# Designing a minibinder against a bacterial cupin domain-containing protein

The target is a bacterial cupin domain-containing protein.

Target sequence: MGVAHAVAGKAVKLLLSESELGQAKTTALVKTSNFETMRLCVHEGQEIPAHKTKGPITVQCLQGKVVFTVGEVNNEMTPGDWLYLEGDQLHSLKGVEDSALLLTIVFTQTTVD

Starting binder sequence: QKPYEPVVERMVEFFKKNPEALELFMRAEKGGFSDQAEEVADEFEEISDNKKDARLFDQFISFVAVLSRGNPEEFQEFMQELKKKLGLQ

Co-folded model of the target and the binder:
């Protein structure tokens, strides 16, 4: 059973039982014109290959453990750890164990050009 | 050399082995990858006899969902190259 889409002003419970985490799939939680938030599921040994985003992102480890890599810097993240990244920075991540992350992608607009 | 090119090669090999996964992938493209990711990953997991393949598809879908929202221009280039190597238009 997937997560119900978030409703503005209403709390959503994001944490999964251990068995649910092992079967969980990446899902969008909210999409607006300004940002999108996903629960990103990365299982043990899986990775999100190196890429860049146009706008900044924030990442919080909800469950499990990942290595989040920015350039040459590796960041081990466990539950409660949080980072943000400016746009145009190459990054990747790899699941050390079955993991769930809260990812927010911020859409930026160029006002001059 | 674009960072996503090794991913394209791995995905081409995967879809040639799993044509039913390709159909689900194209459906996800039509409906929006971030919106479709869980559904298509679940559907492939139900029909696949190979747990590693189900996990690979899930990984590929998660990556594409993130790329499609985070870098739409690179996403379009990625999709164009993938379709070309798969013989799709």
């Amino acid at each position: 059973m997937g997560v119900a889409h978030a409703v503005a002003g209403k709390a959503v419970k994001l944490l999964l039982s251990e068995s649910e985490l092992g079967q969980a799939k990446t899902t969008a939680l909210v999409k607006t014109s300004n940002f999108e938030t996903m629960r990103l599921c990365v299982h043990e040994g899986q990775e999100i290959p190196a890429h860049k985003t146009k706008g900044p992102i924030t990442v919080q480890c909800l469950q499990g453990k990942v290595v989040f890599t920015v350039g040459e810097v590796n960041n081990e993240m466990t539950p409660g750890d949080w980072l943000y990244l400016e746009g145009d920075q190459l990054h990747s991540l790899k699941g050390v164990e079955d993991s769930a992350l809260l990812l927010t992608i911020v859409f930026t607009q160029t006002t001059v050009d | 050399q674009k960072p996503y090119e090794p991913v394209v090669e791995r995905m081409v090999e995967f879809f040639k082995k799993n044509p039913e996964a390709l159909e689900l992938f194209m459906r996800a493209e039509k409906g929006g990858f971030s919106d479709q990711a869980e559904e298509v990953a679940d559907e492939f997991e139900e029909i696949s006899d190979n747990k590693k393949d189900a996990r690979l598809f899930d990984q590929f879908i998660s990556f594409v969902a993130v790329l499609s929202r985070g870098n739409p221009e690179e996403f379009q280039e990625f999709m164009q190259e993938l379709k070309k190597k798969l013989g799709l238009q």

All structures here are computer models of the target–binder complex, and all binding outcomes are predictions drawn from them, not measurements.

## Around the target's E47

Q: What does replacing R with Q at position 10, in the binder's first helix, do?

A: The replacement is predicted to be tolerated, and the starting design remains the running best. R10 only grazes the target's E47 and P49, and Q10 makes no lasting contact, so there is probably little to lose.

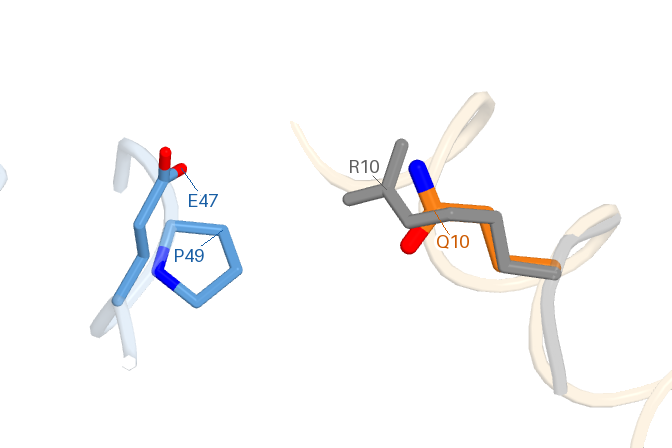
R to Q at position 10 beside target E47 and P49, with the old side chain gray, the new one orange and target residues blue. The close-ups each come from a single predicted structure, whose polar contacts are dashed; the text goes by what most predictions agree on, which may be fewer bonds.

Q: What about Q to E at position 59, in helix 4?

A: This design is more likely to bind, by the model, and becomes the running best. Both side chains rest against the target's Q46 and E47, though E59 here lacks Q59's hydrogen bond to the E47 backbone. Elsewhere, binder P3 gains contact with target A50, and binder D58 hydrogen-bonds to target Q46. These shifts may help, but the contacts do not show why an acid suits a spot beside another acid.

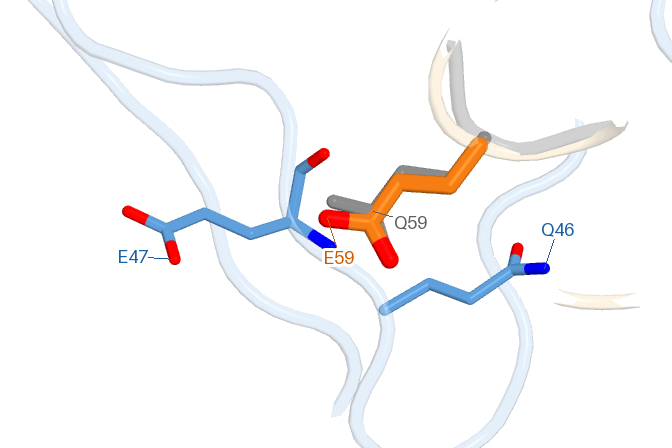
Q to E at position 59, with target Q46 and E47.

## The target's K25 and K31

Q: How does a design fare with E to D at position 45, R to E at 55, D to E at 58 and E to K at 74?

A: The set is computed to be unfavorable and is dropped. In helix 3, D45 keeps the salt bridge to target K25. In helix 4, E55 loses the arginine's hydrogen bond to the target's E44 backbone, and E58 hydrogen-bonds to target H43 instead of Q46. In helix 5, position 74 loses a faint contact with target K52. Removing a positive charge near the target's acids may hurt, but no replacement is isolated.

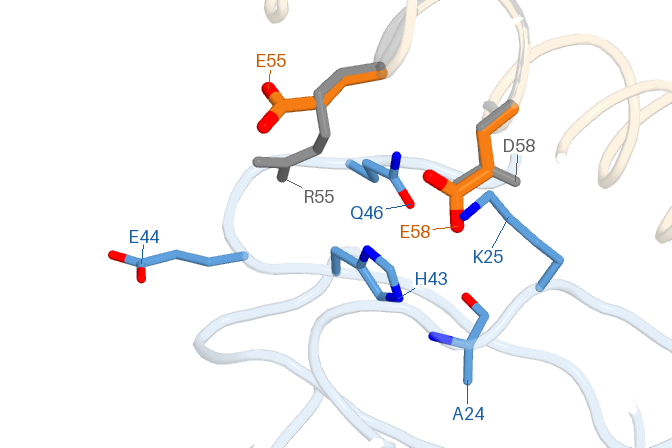
D to E at position 58 and R to E at 55, with target K25, H43, E44 and Q46.

Q: What follows from P to L at position 3, E to K at 9, D to N at 42 and R to E at 69?

A: Together they are predicted to improve binding, and all four enter the new running best. R69, in helix 4, forms a salt bridge with target E36 but lies near the like-charged K31. E69 reverses this, pairing with K31 while lying near E36, and still touches target M38. L3 covers target A50 and L90 as the proline does, position 9 stays clear of the target, and N42 gives up a salt bridge to target K25.

Binder Y4 and F63 also gain contacts with target H51 and I48, respectively, while binder S34 and D35 let go of K31. The new charge pairing is a plausible contributor, though the credit belongs to the set.

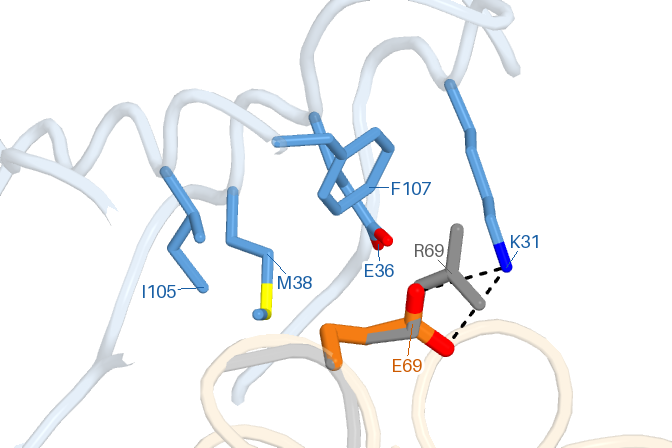
R to E at position 69, with target K31, E36, M38 and F107.

## The face formed by binder helices 3 and 4

Q: What happens with E to N at position 38, N to D at 42, E to Y at 59 and G to D at 70?

A: This design is far less likely to bind, by the model, and is discarded. It has no reliable placement on the target, so its contacts cannot be read. In the running best, E38 touches target G2, K25 and T27 and pairs backbone to backbone with T26, while G70 pairs likewise with target K54. Disturbing either site, or E59's seat on target Q46 and E47, could be responsible.

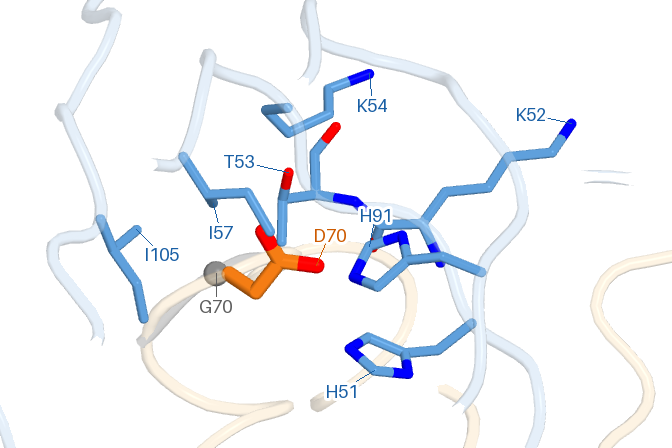
G to D at position 70, laid onto the earlier design's pose, with target H51, T53, K54 and I105.

Q: And E to D at position 45, R to M at 55, E to Q at 59 and A to K at 65?

A: The combination is predicted to be severely damaging, so the running best stands. D45 and Q59 keep their predecessors' contacts. M55 lies against target H43 and Q46 but lacks the arginine's hydrogen bonds to H43 and the G22 backbone. Where A65 only brushes target M38, K65 presses on T26, A28 and M38 and forms a salt bridge with E36. Binder S34 loses its hydrogen bond to target E36, and binder E38 its backbone bond to T26, suggesting that helix 3 is displaced.

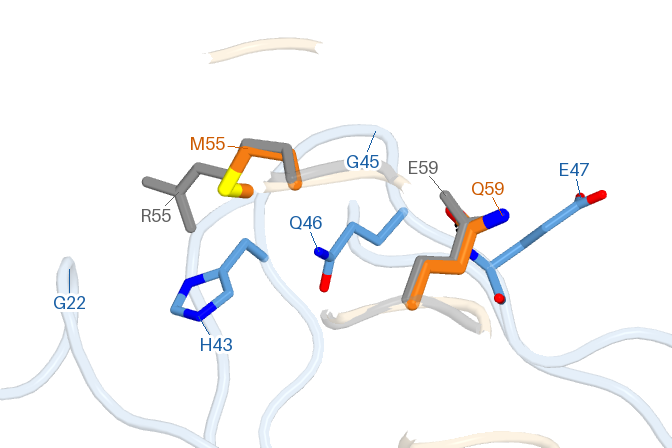
E to Q at position 59 and R to M at 55, with target G22, H43, Q46 and E47.

Q: What does R to T at position 55 do alone?

A: Predicted binding is essentially unchanged, and the running best keeps R55. Threonine loses the contacts with target G22 and H43, but touches Q46 and retains the hydrogen bond from its own backbone to that residue. The arginine's long reach appears dispensable.

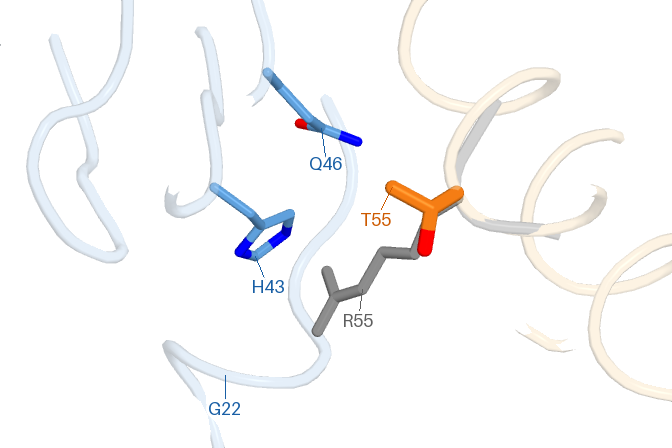
R to T at position 55, with target G22, H43 and Q46.

Q: What does A to K at position 65 do alone?

A: The model predicts that it impairs binding, and A65 stays. Lysine again contacts target T26, A28 and M38 and pairs with E36. Again the binder's S34 and E38 lose their bonds to E36 and T26, and binder V66 also leaves target L40. The long side chain probably crowds this spot, costing more than its salt bridge returns.

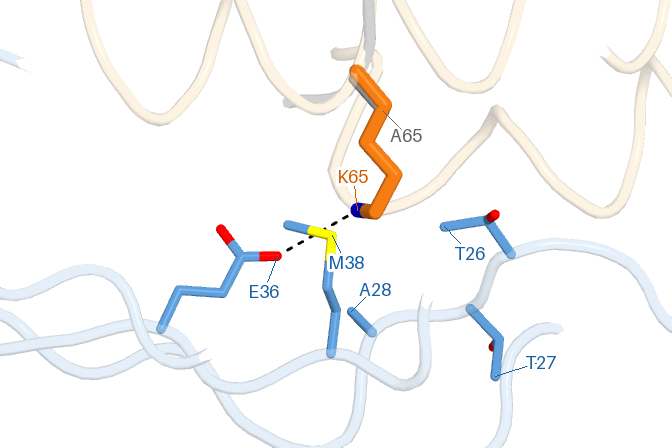
A to K at position 65, with target T26, A28, E36 and M38.

Q: How does R to Q at position 55 compare?

A: It is computed to be about neutral and is not adopted. Like threonine, glutamine drops the contacts with target G22 and H43 and keeps the backbone hydrogen bond to Q46, which needs no particular side chain.

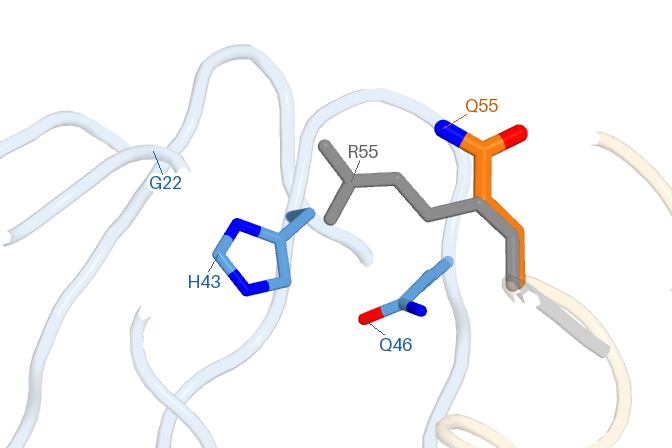
R to Q at position 55, with target G22, H43 and Q46.

Q: What comes of D to E at position 35, in helix 3?

A: The design is about as likely to bind, by the model, and D35 stays. The aspartate only skims target A28, and the glutamate finds no stable partner, so this position seems peripheral in the running best.

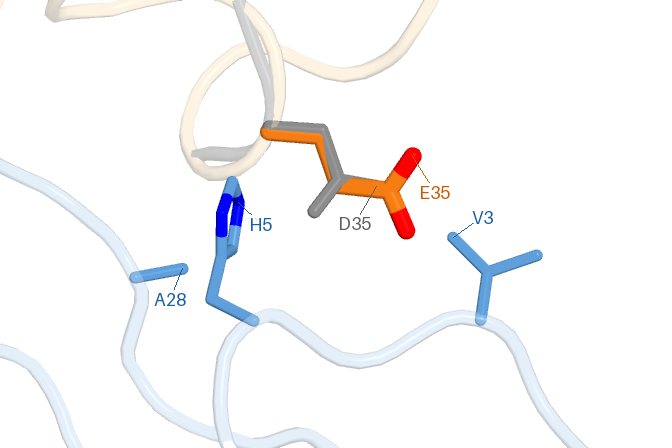
D to E at position 35, with target V3, H5 and A28.

Q: What is the effect of E to Y at position 59 by itself?

A: It is computed to be strongly unfavorable and is rejected. Tyrosine lies on target E47 and P49 instead of Q46 and E47, without the hydrogen bond to the E47 backbone. Binder D58, F63 and V66 lose contact with target Q46, I48 and L40, respectively. The ring seems too bulky for a site that takes glutamate or glutamine, unsettling helix 4. This replacement could alone account for the large predicted loss in the earlier design containing it.

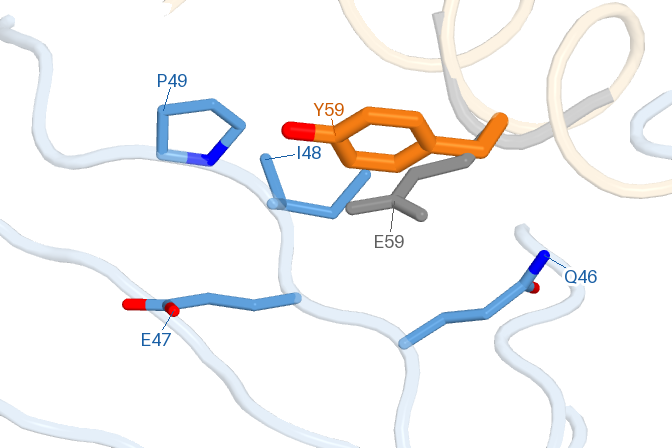
E to Y at position 59, with target Q46, E47, I48 and P49.

## The target's H51 and its surroundings

Q: What results from A to L at position 37, F to W at 63, L to S at 67 and N to Q at 71?

A: These replacements are predicted to impair binding, and none is kept. W63, in helix 4, retains target I48 and P49 but loses H51, as does binder Y4. L37 and S67 lose slight contacts with target T26 and H51, respectively. In the loop after helix 4, Q71 lacks the asparagine's hydrogen bond to the target's K52 backbone, and the backbone bond from binder E38 to target T26 also goes. Poorer coverage of H51 may contribute, despite new contacts with target K25 and C41.

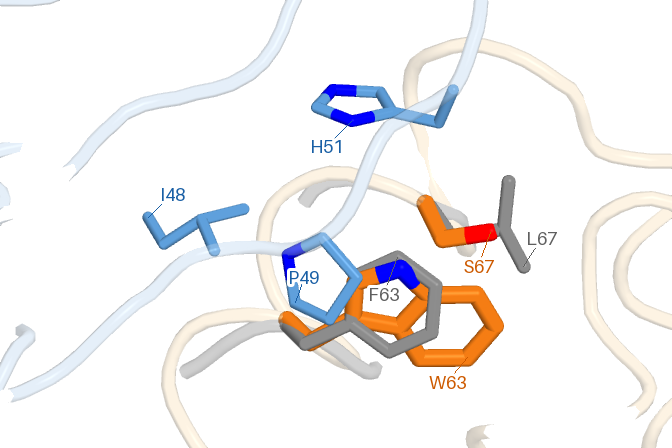
F to W at position 63 and L to S at 67, with target I48, P49 and H51.

Q: What about L to F at position 3, A to V at 41, D to F at 58 and G to E at 70?

A: The model makes this design much less likely to bind, and the running best is unchanged. F3 adds contact with target H51, and V41 stays on K25. F58 spreads over target K25, C41, H43 and Q46 but cannot hydrogen-bond to Q46. E70 keeps its backbone bond to target K54, hydrogen-bonds to H51 and H91, and touches T53, I57 and I105. Binder E38 again loses its backbone bond to target T26. Crowding, or burying an acid beside isoleucines, could outweigh the added contacts, but no single cause is established.

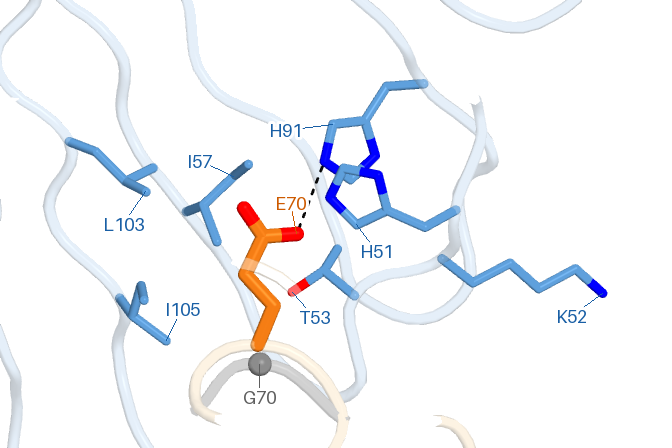
G to E at position 70, with target H51, T53, I57, H91 and I105.

## The edges near the target's K31 and L90

Q: How does E to W at position 69 fare?

A: It is predicted to be highly damaging, so E69 stays. Tryptophan touches target K31, E36 and F107 and hydrogen-bonds to E36, but loses the K31 salt bridge and the M38 contact. Binder V66 leaves target L103, although binder E73 gains a salt bridge with target K54. A rigid, uncharged ring probably fits poorly where flexible glutamate or arginine can reach an opposite charge.

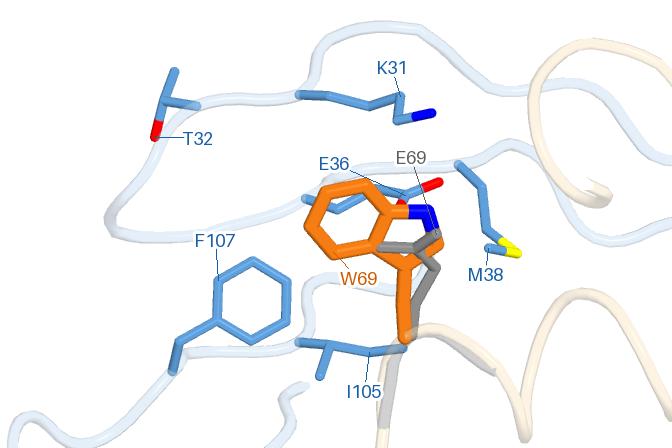
E to W at position 69, with target K31, E36, M38 and F107.

Q: What does L to I at position 3 change?

A: The replacement is predicted to be tolerated, with no clear gain, and L3 remains. Leucine rests on target A50 and L90, while isoleucine only grazes those two and H51. Close packing here appears optional.

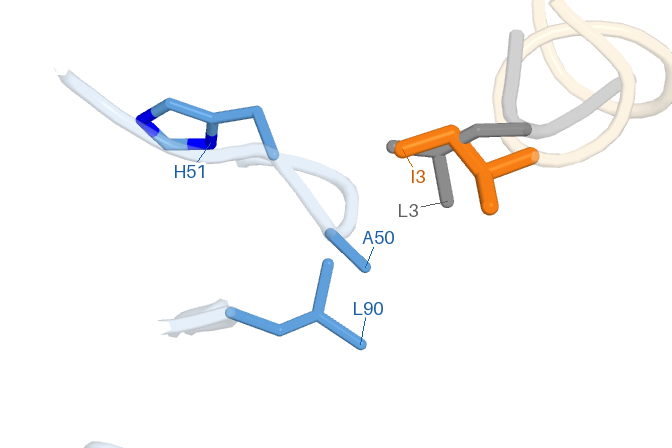
L to I at position 3, with target A50, H51 and L90.

Q: What happens with K to E at position 52, D to N at 58, E to Q at 59 and E to R at 69?

A: The set is computed to be unfavorable and is not carried forward. Position 52, in helix 4, stays off the target, and Q59 keeps the contacts of E59. N58 trades its hydrogen bond to target Q46 for bonds to the T26 and C41 backbones. R69 again pairs with target E36 near the like-charged K31, and binder S34 and D35 return to K31, while binder V66 leaves target L40. Positions 59 and 69 both revert to their starting residues, which fits a preference for glutamate without isolating either.

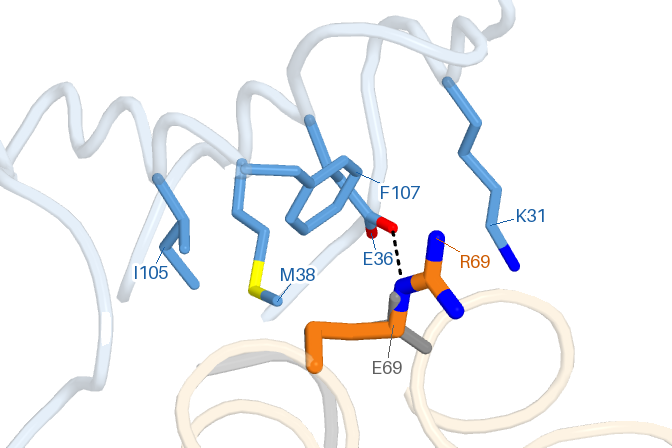
E to R at position 69, with target K31, E36, M38 and F107.

## The whole interface

The overall best design carries P to L at position 3, E to K at 9, D to N at 42, Q to E at 59 and R to E at 69. By the model, it is far more likely to bind than the starting design, and its interface is predicted with confidence.

Final binder sequence: QKLYEPVVKRMVEFFKKNPEALELFMRAEKGGFSDQAEEVANEFEEISDNKKDARLFDEFISFVAVLSEGNPEEFQEFMQELKKKLGLQ

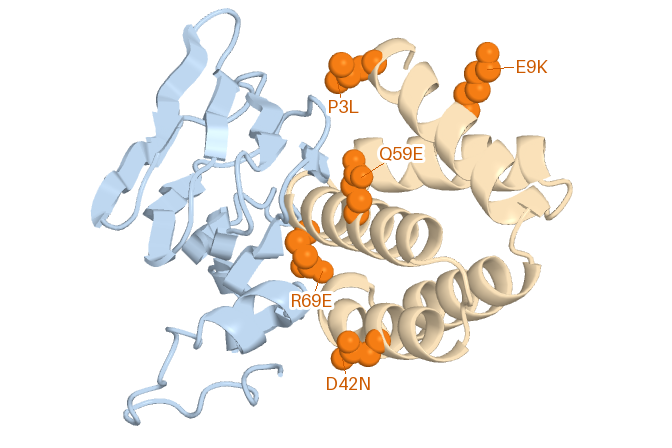
The final complex, with the target pale blue, the binder pale orange and side chains that differ from the start as orange spheres.

## What this target wants from a binder

Helix 4 carries most of the modeled interface. The predictions favor glutamate at position 59, against target Q46 and E47, and a flexible charged residue at 69, probably best a glutamate paired with target K31. Between them, the best design uses hydrophobic F63 on target I48, P49 and H51, and V66 on L40, H51 and L103, with a small alanine at 65.

Polar contacts flank this core: binder S34 with target E36, E45 with K25, D58 with Q46, S62 with T26 and N71 with the K52 backbone. Binder E38 and G70 pair backbone to backbone with target T26 and K54. Their individual worth is untested, but losing the bond between E38 and T26 repeatedly accompanies poorer predictions.

The predictions leave some freedom at binder positions 3, 10, 35 and 55. They disfavor tyrosine at 59, tryptophan at 69 and lysine at 65 and, less certainly, an acid in place of G70. Overall, they favor side chains that keep helices 3 and 4 seated over larger ones that add local contacts at their neighbors' expense.